Scientist: The target is an anti-sigma factor antagonist from Nitrospirota, possibly just one domain of it, and the binder is a nanobody.

Target: MQITERRIGQSIILDLTGELSYANRTTFKAAVERSKRAGCRHLILNMQGVRFLDSSALGTLALLAQSFPAAQGMVSLLNPQSYVKEIITLANLHQILPVYNSEQDALAGSRLPAAG

Starting nanobody: DVQLVESGGGLVQAGGSLRLSCAASGFTFSNYWMYWGRQAPGKGREWVSFINKNGSFTAYASSVKGRFTISRDNAKNTLYLQMNNLKPEDTALYYCAKMDFESLSFENDSWGQGTQVTVSS

Predicted starting complex, target first:
């Protein structure tokens, strides 16, 4: 698995390539923890290059979504392959893991409302 | 112990067809989603298709959609992959795997040793 980090404002995009699985979960979790320590408000997981995932990956994504305070930040998926979108929907995870089909939409979705 | 044994692979010319089987034992087959993956030499694993517990829902990678059909027979504890219009890029070790994505387990999925499919031009 290869991970490239890009920072855009208060968002960090992780460009994931290869497998998201039990075998490489520590590499993925380390990248997530670096992003949280960097103070990102919106972690965007670019899944376009993810060709394989297993049950461990789904559990990790669910836990990751729960690790961000709802009022202060969020996690979302960008460009997952169609089967990943269907799995997320069938597992009812789409309400805590929003899915976007463009980077611009994902970045727009990261902004907190200006009105308090 | 979970056991998954794939069969039905072989050498086939482009445009040909193969039907893969996966015999499952050591677990309640009908309680799990199942999937096929593949791995070409020197490349990472690629997800091919999955099927829910009763076969009412299936999904396919875009590279195989319209050519491959996943199915299951819960009475025989067997998973199938019908592969039509095969192309050289379909050459890979094909393996089946057991998944329960509804429970979102943190353990490895169980998977078989695979069956080789080789498509000549």
């Amino acid at each position: 698995m290869q991970i490239t980090e890009r920072r855009i404002g208060q968002s960090i995009i992780l460009d994931l390539t290869g497998e998201l699985s039990y075998a490489n979960r520590t590499t993925f979790k380390a990248a997530v923890e670096r992003s949280k320590r960097a103070g990102c408000r919106h972690l965007i997981l670019n899944m376009q290059g993810v060709r394989f995932l297993d049950s461990s990956a789904l559990g990790t994504l669910a836990l990751l979504a729960q690790s961000f305070p709802a009022a202060q930040g969020m996690v979302s998926l960008l460009n997952p392959q169609s089967y990943v979108k269907e799995i997320i929907t069938l597992a009812n995870l789409h309400q805590i893991l929003p899915v976007y089909n463009s980077e611009q939409d994902a970045l727009a979705g990261s902004r907190l409302p200006a009105a308090g | 112990d979970v056991q998954l044994v794939e069969s039905g692979g072989g050498l086939v010319q482009a445009g040909g067809s193969l039907r893969l089987s996966c015999a499952a034992s050591g677990f309640t087959f009908s309680n799990y989603w199942m999937y096929w993956g593949r791995q070409a030499p020197g490349k990472g694993r690629e997800w091919v298709s999955f099927i829910n517990k009763n076969g009412s829902f299936t999904a396919y990678a875009s590279s195989v959609k319209g050519r491959f059909t996943i199915s299951r027979d819960n009475a025989k504890n067997t998973l199938y992959l019908q592969m039509n219009n095969l192309k050289p890029e379909d050459t890979a070790l094909y393996y089946c795997a057991k998944m329960d994505f509804e429970s979102l387990s943190f353990e490895n999925d169980s998977w078989g040793q695979g069956t080789q499919v080789t498509v000549s031009s």

Which site are we considering?

Colleague: A surface formed by target helices around S55 to A62 and S82 to A91, with loops bearing Y22, F52 and D54. Numbering runs sequentially along each chain, without an antibody scheme. Every structure and every effect on binding here comes from computation, not experiment.

Scientist: How do the binder replacements Y35V, F50W, F57I and L104M look for binding?

Colleague: Poor; predicted binding deteriorates. They alter hydrophobic side chains in all three binding loops, the CDRs. Neither the start nor this variant docks reliably, so contacts offer no explanation. The start stays.

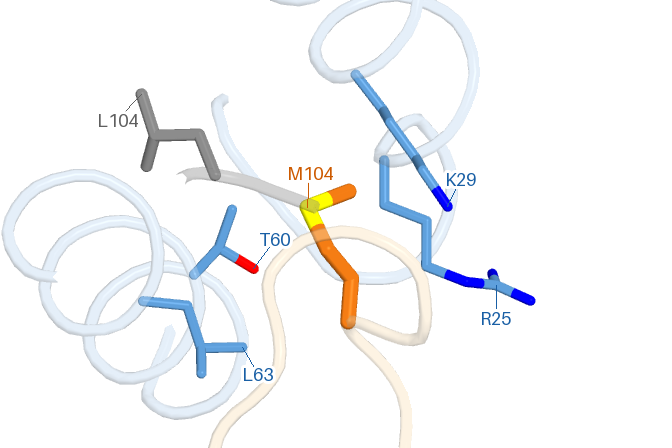
L104M near target R25, K29, T60 and L63, with the old binder laid onto the new pose, the old side chain gray, the new orange and target residues blue. The close-ups each come from a single predicted structure, whose polar contacts are dashed; the text follows the consensus of the predictions, so the two can differ.

Scientist: Do F57L, L104F and N108H reduce affinity for the target?

Colleague: Yes, they are predicted to reduce it. CDR2 loses an aromatic ring and CDR3 gains two, but the binder's placement remains uncertain. None is kept.

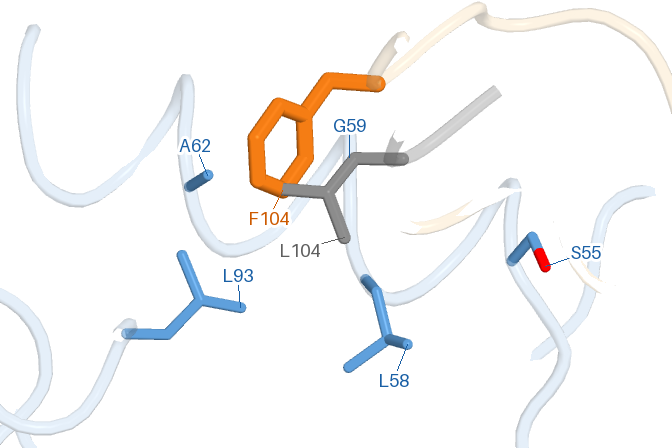
L104F near target S55, L58, G59, A62 and L93.

Scientist: Are F57Y, S105N and D109I deleterious to binding?

Colleague: Yes, deleterious in the prediction. This variant adds a hydroxyl in CDR2 and an amide in CDR3, which also loses a negative charge. No dependable interface emerges, so the start stands.

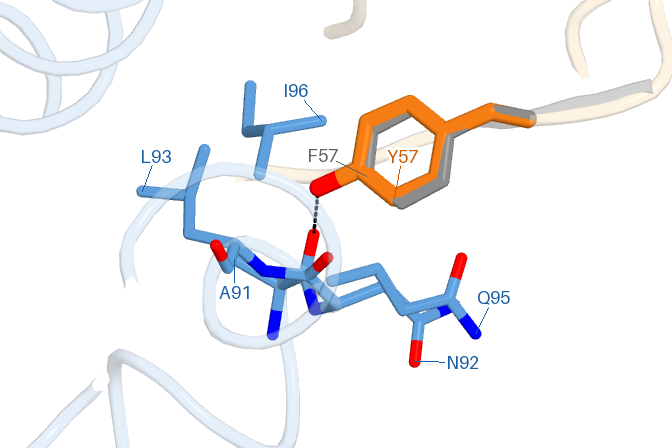
F57Y near target A91, N92 and L93, with the old binder laid onto the new pose.

Scientist: Is binding impaired by M99F, F101V and N108P?

Colleague: Yes, modelled binding is impaired, and the variant is dropped. All three lie in CDR3, where proline could restrict the backbone, but without a trustworthy structure the cause is unknown.

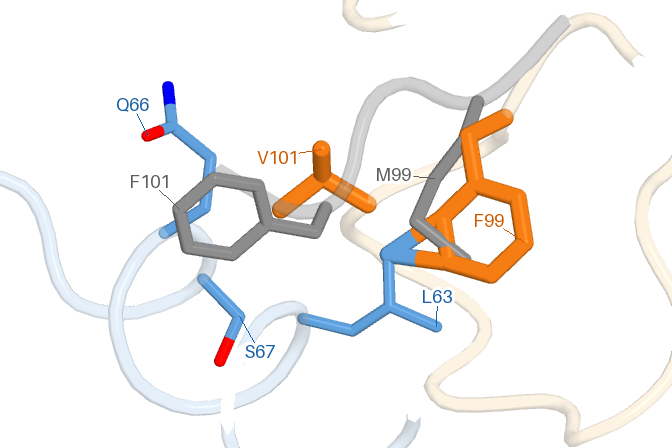
F101V and M99F near target L63, Q66 and S67, with the old binder laid onto the new pose.

Scientist: How do W33F, F101L and N108H look?

Colleague: Promising: predicted binding improves, and the nanobody now takes a well-defined position. In CDR1, F33 rests on target L90; in CDR3, L101 meets target I87 and H108 lies against target Y22. Smaller hydrophobic side chains at 33 and 101 may fit the helix's nonpolar face better, though no replacement is tested alone. This becomes the best design so far.

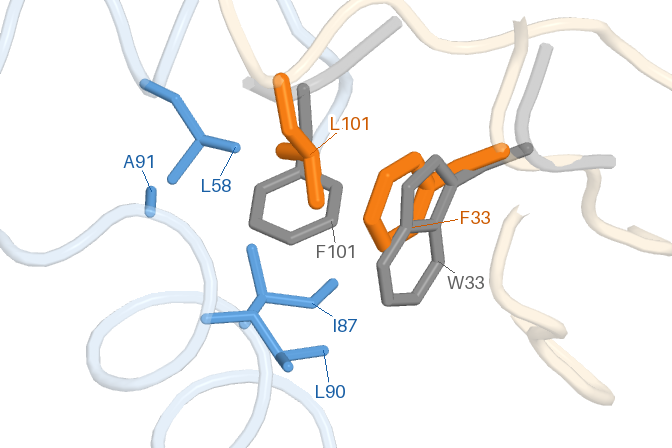
F101L and W33F near target L58, I87, L90 and A91.

Scientist: On that background, do F50G and F106Y reduce affinity?

Colleague: No, they raise predicted affinity greatly. Binder F50 in CDR2 touches target I87 and L90, whereas glycine makes no lasting contact. Yet new contacts appear: binder W47 with target F52, binder A59 with target Y83, and binder L101 with target L90. In CDR3, Y106 lies on target G59 and L63, as phenylalanine does. Removing the ring at 50 may let the surfaces settle together, although the new hydroxyl could also contribute. Both replacements carry forward.

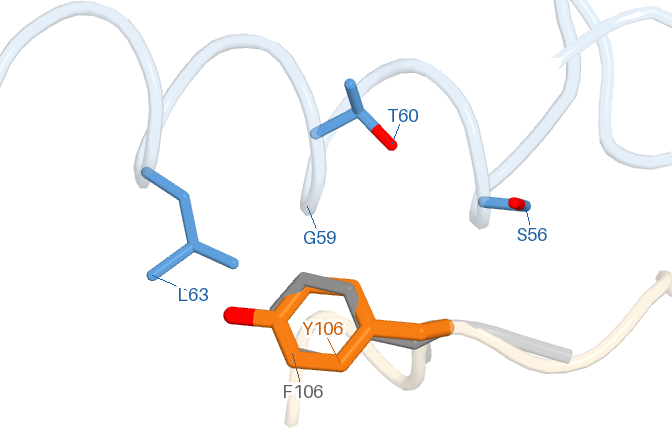
F106Y near target S56, G59, T60 and L63.

Scientist: Are Y35R, D100N and S105T deleterious?

Colleague: Yes, the prediction is strongly deleterious. In the best design so far, Y35 in CDR1 packs against target F52, while D100 and S105 in CDR3 only graze the target around S55. The variant has no reliable placement and is discarded. Putting a charge in place of an aromatic contact is a plausible cause.

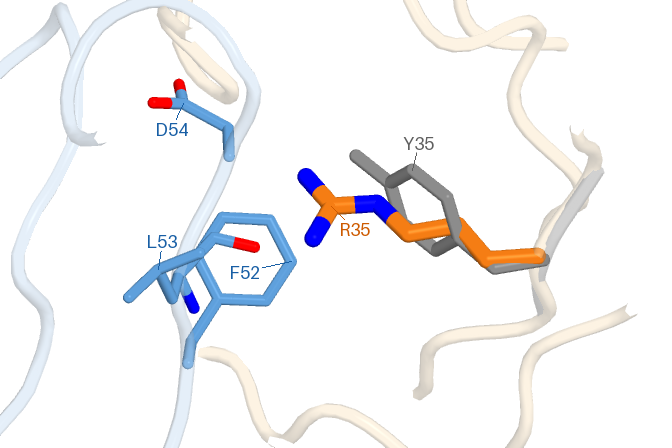
Y35R near target F52, L53 and D54, with the variant laid onto the earlier pose.

Scientist: Is binding impaired by M99T, Y106V and H108V?

Colleague: Yes, predicted binding is severely impaired. Beforehand, binder M99 touches target D54, S55 and I87, binder Y106 covers target G59 and L63, and binder H108 meets target Y22. Short, branched side chains probably cannot span those distances. The variant no longer docks convincingly and is set aside.

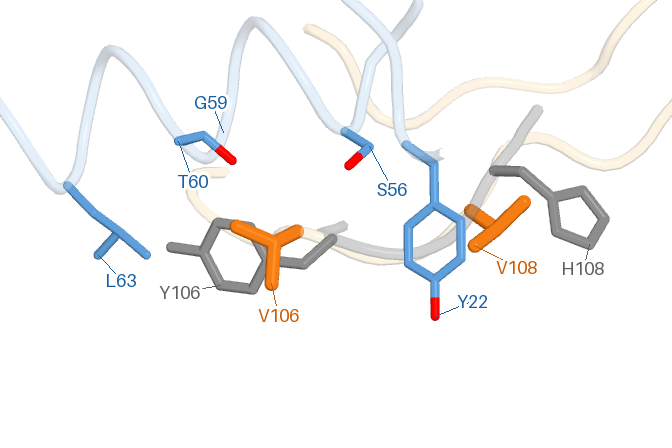
Y106V and H108V near target Y22, G59 and L63.

Scientist: How do L101I, Y106R and D109F look for binding?

Colleague: Very poor; computed binding deteriorates sharply. Before these CDR3 replacements, L101 contacts target L90 and A91, and D109 hydrogen-bonds to the backbone and side chain of target S55, despite the like charge of target D54 nearby. Phenylalanine cannot make those bonds, and arginine at 106 puts a charge by nonpolar target L63. Either might explain why the placement becomes uncertain. None is retained.

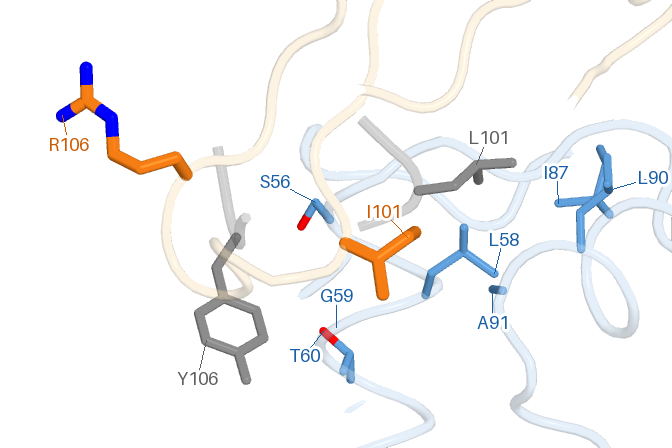
L101I and Y106R near target G59, I87, L90 and A91.

Scientist: Do F33R, L101I and E107R reduce affinity?

Colleague: Yes, expected affinity falls a long way. Binder E107 only brushes target Y22, S55 and S56, but binder F33 and L101 both press on target L90. Arginine at 33 seems ill suited to that greasy patch, and isoleucine's branching at 101 may fit less well. No clear pose survives, and the best design so far is unchanged.

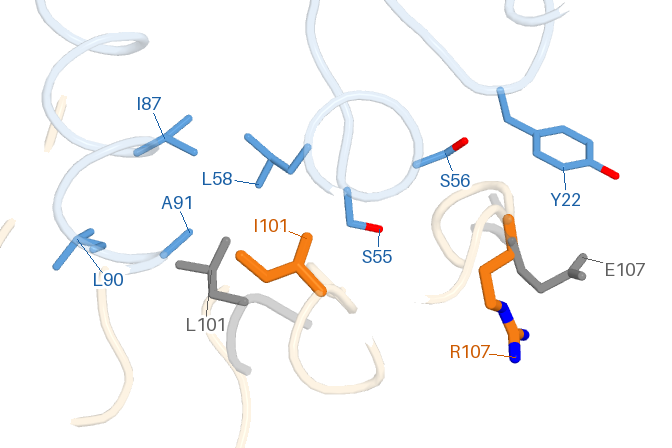
L101I and E107R near target Y22, S55, L90 and A91, with the variant laid onto the earlier pose.

Scientist: Is the pair H108N and D109F deleterious?

Colleague: Yes, highly deleterious to modelled binding. The binder gives up the ring lying against target Y22 and the carboxylate that bonds to target S55, and no longer docks reliably. I suspect the lost hydrogen bonds, but the pair cannot be separated here. It is rejected.

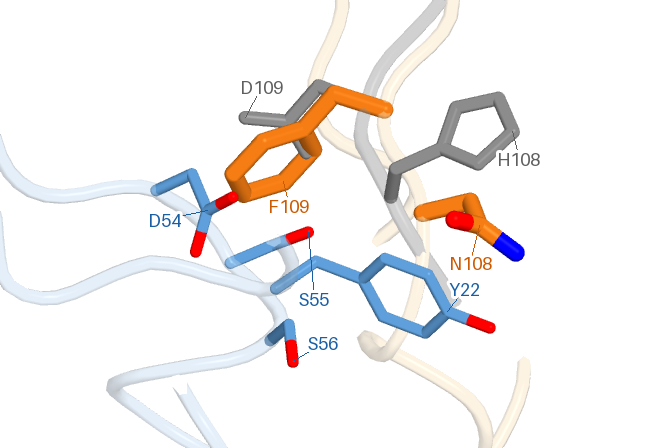
D109F and H108N near target Y22, D54 and S55, with the variant laid onto the earlier pose.

Scientist: Is binding impaired by F57W and A59Y?

Colleague: Yes, badly, according to the prediction. In CDR2, F57 sits against target E86 and L90, and A59 against target Y83. Enlarging both may crowd that helix, though the variant's placement is too uncertain to show it. Neither goes forward.

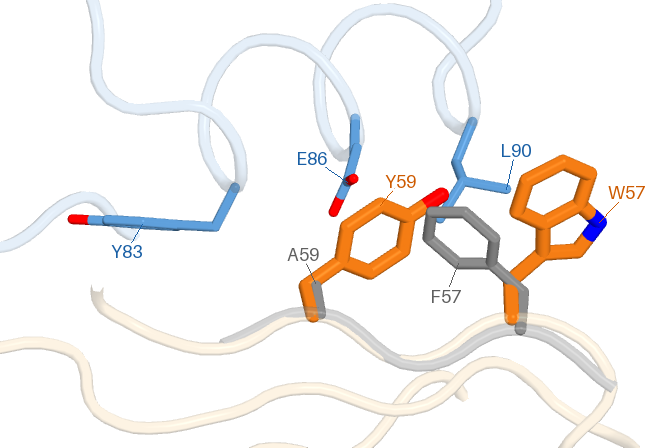
F57W and A59Y near target Y83, E86 and L90, with the variant laid onto the earlier pose.

Scientist: How do F57L, Y106F, H108N and D109F look?

Colleague: Poor; predicted binding deteriorates greatly. These alter binder contacts with both target helices and target Y22, leaving no dependable pose. Phenylalanine at 106 is compatible with docking in an earlier design, so suspicion again falls on losing binder D109's bonds to target S55. The variant is dropped.

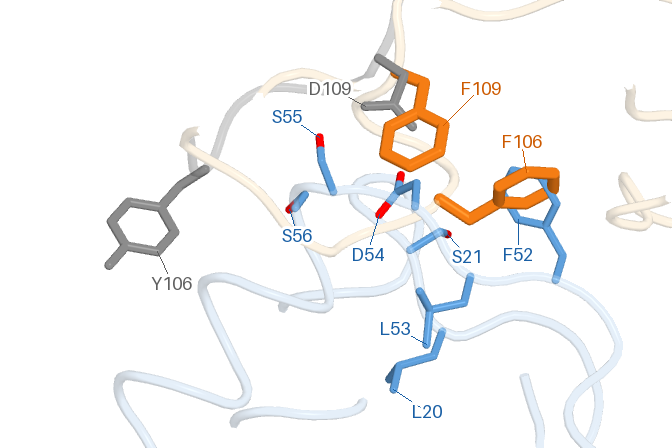
Y106F and D109F near target F52, D54, S55 and S56, with the variant laid onto the earlier pose.

Scientist: Do L101W and H108W reduce affinity?

Colleague: Yes, computed affinity drops steeply. Binder L101 fits against target L90 and A91, and binder H108 against target Y22. Tryptophan may be too bulky for one or both places. The variant has no settled position and is not kept.

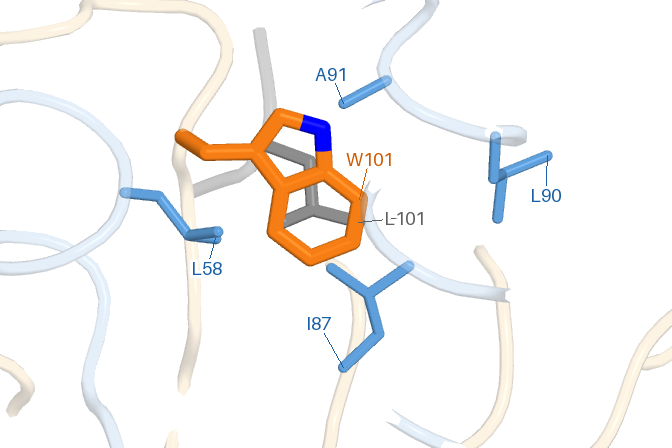
L101W near target L58, I87, L90 and A91.

Scientist: Are F57I, M99F, E102S and H108N deleterious?

Colleague: No; they are predicted to be advantageous. Binder F99 keeps methionine's contacts with target D54, S55 and I87 and also reaches target L53 and L58, suggesting that the ring fills a hydrophobic space more fully. Binder I57 still meets target E86 and L90, binder N108 still meets target Y22, and position 102 makes no consistent contact either way. Elsewhere, binder A59 gains target E86 and binder S105 gains target S55, while binder L104 loses target L93. All four replacements enter the best design so far.

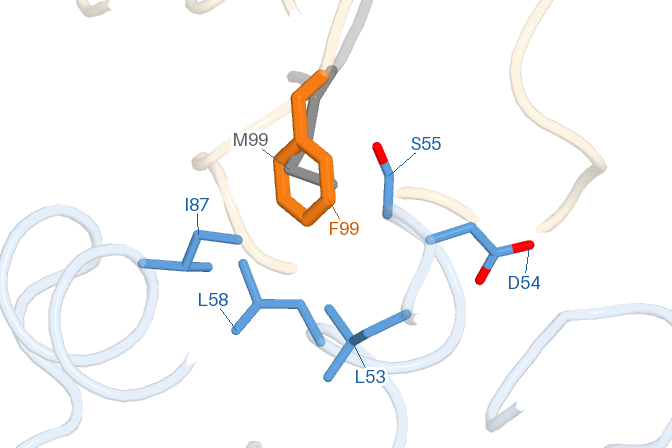
M99F near target L53, D54, S55, L58 and I87.

Scientist: Is binding impaired by the binder replacements N54D and F99M?

Colleague: Yes, predicted binding is heavily impaired. Methionine at 99 loses target L53 and L58. Backbone hydrogen bonds from binder S62 to target Q81 and binder D100 to target S55 disappear, as does binder S105's packing; new contacts by binder F33 and L104 evidently don't compensate. Position 54 in CDR2 has no stable target contact before or after, which points to the lost ring, although the added charge could act indirectly. Neither replacement is kept.

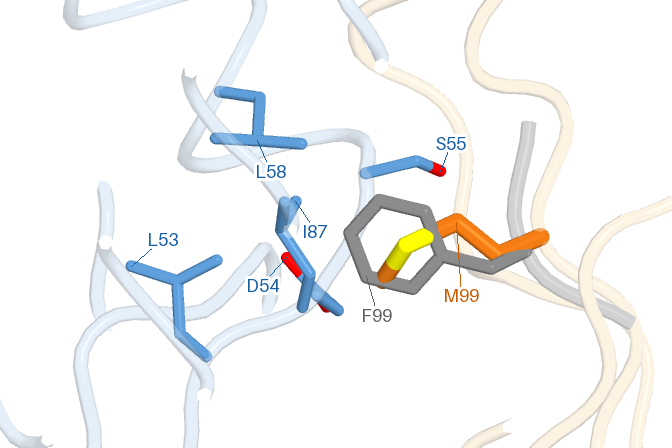
F99M near target L53, D54, S55, L58 and I87.

Scientist: How do A59K, S103H and E107Y look for binding?

Colleague: Very poor; modelled binding deteriorates markedly. Binder K59 keeps target Y83 but loses target E86, despite their opposite charges. Binder H103 loses serine's faint contacts, and binder Y107, like glutamate, merely skims target Y22 and S56. The pose shifts, and the same two backbone hydrogen bonds and binder S105's packing vanish. Lysine may be too long for this spot. The variant is discarded.

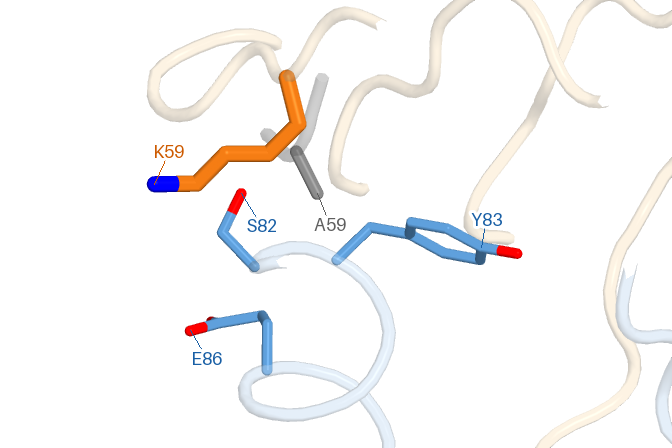
A59K near target S82, Y83 and E86.

Scientist: Which design is best overall?

Colleague: The one carrying W33F, F50G, F57I, M99F, F101L, E102S and F106Y, with position 108 back to its original asparagine. It is predicted to bind far better than the start, with a confidently modelled interface.

Final nanobody: DVQLVESGGGLVQAGGSLRLSCAASGFTFSNYFMYWGRQAPGKGREWVSGINKNGSITAYASSVKGRFTISRDNAKNTLYLQMNNLKPEDTALYYCAKFDLSSLSYENDSWGQGTQVTVSS

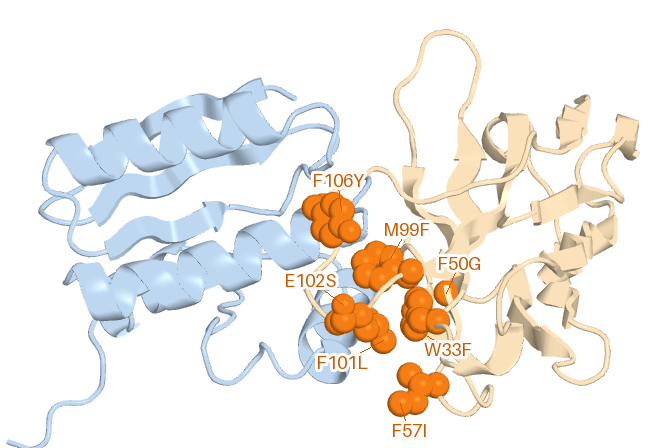
The whole final complex, with the target pale blue, the binder pale orange and side chains that differ from the start as orange spheres.

Scientist: So what does this target want from a binder?

Colleague: The predictions favor hydrophobic side chains of well-matched size: phenylalanine at 99 reaching target L53, L58 and I87, and binder F33, I57 and L101 around target L90. Small residues at binder 50 and 59 seem to leave room for a close fit. Binder Y35 and framework W47 supply rings against target F52. That tryptophan also touches target Y83 and I87 and shares a backbone hydrogen bond with target R51.

Polar contacts complete the interface. Binder D109 and D100 hydrogen-bond to target S55, binder S62 to target Q81, and framework R45 forms a salt bridge with target E19. Either histidine or asparagine at binder 108 can sit against target Y22.

Because the replacements come in groups, individual preferences remain inferences. Still, the predictions argue against arginine at binder 33, 35 or 106, short branched residues at 99, 106 or 108, extra bulk at 57, 59 or 101, and a hydrophobic residue in place of D109.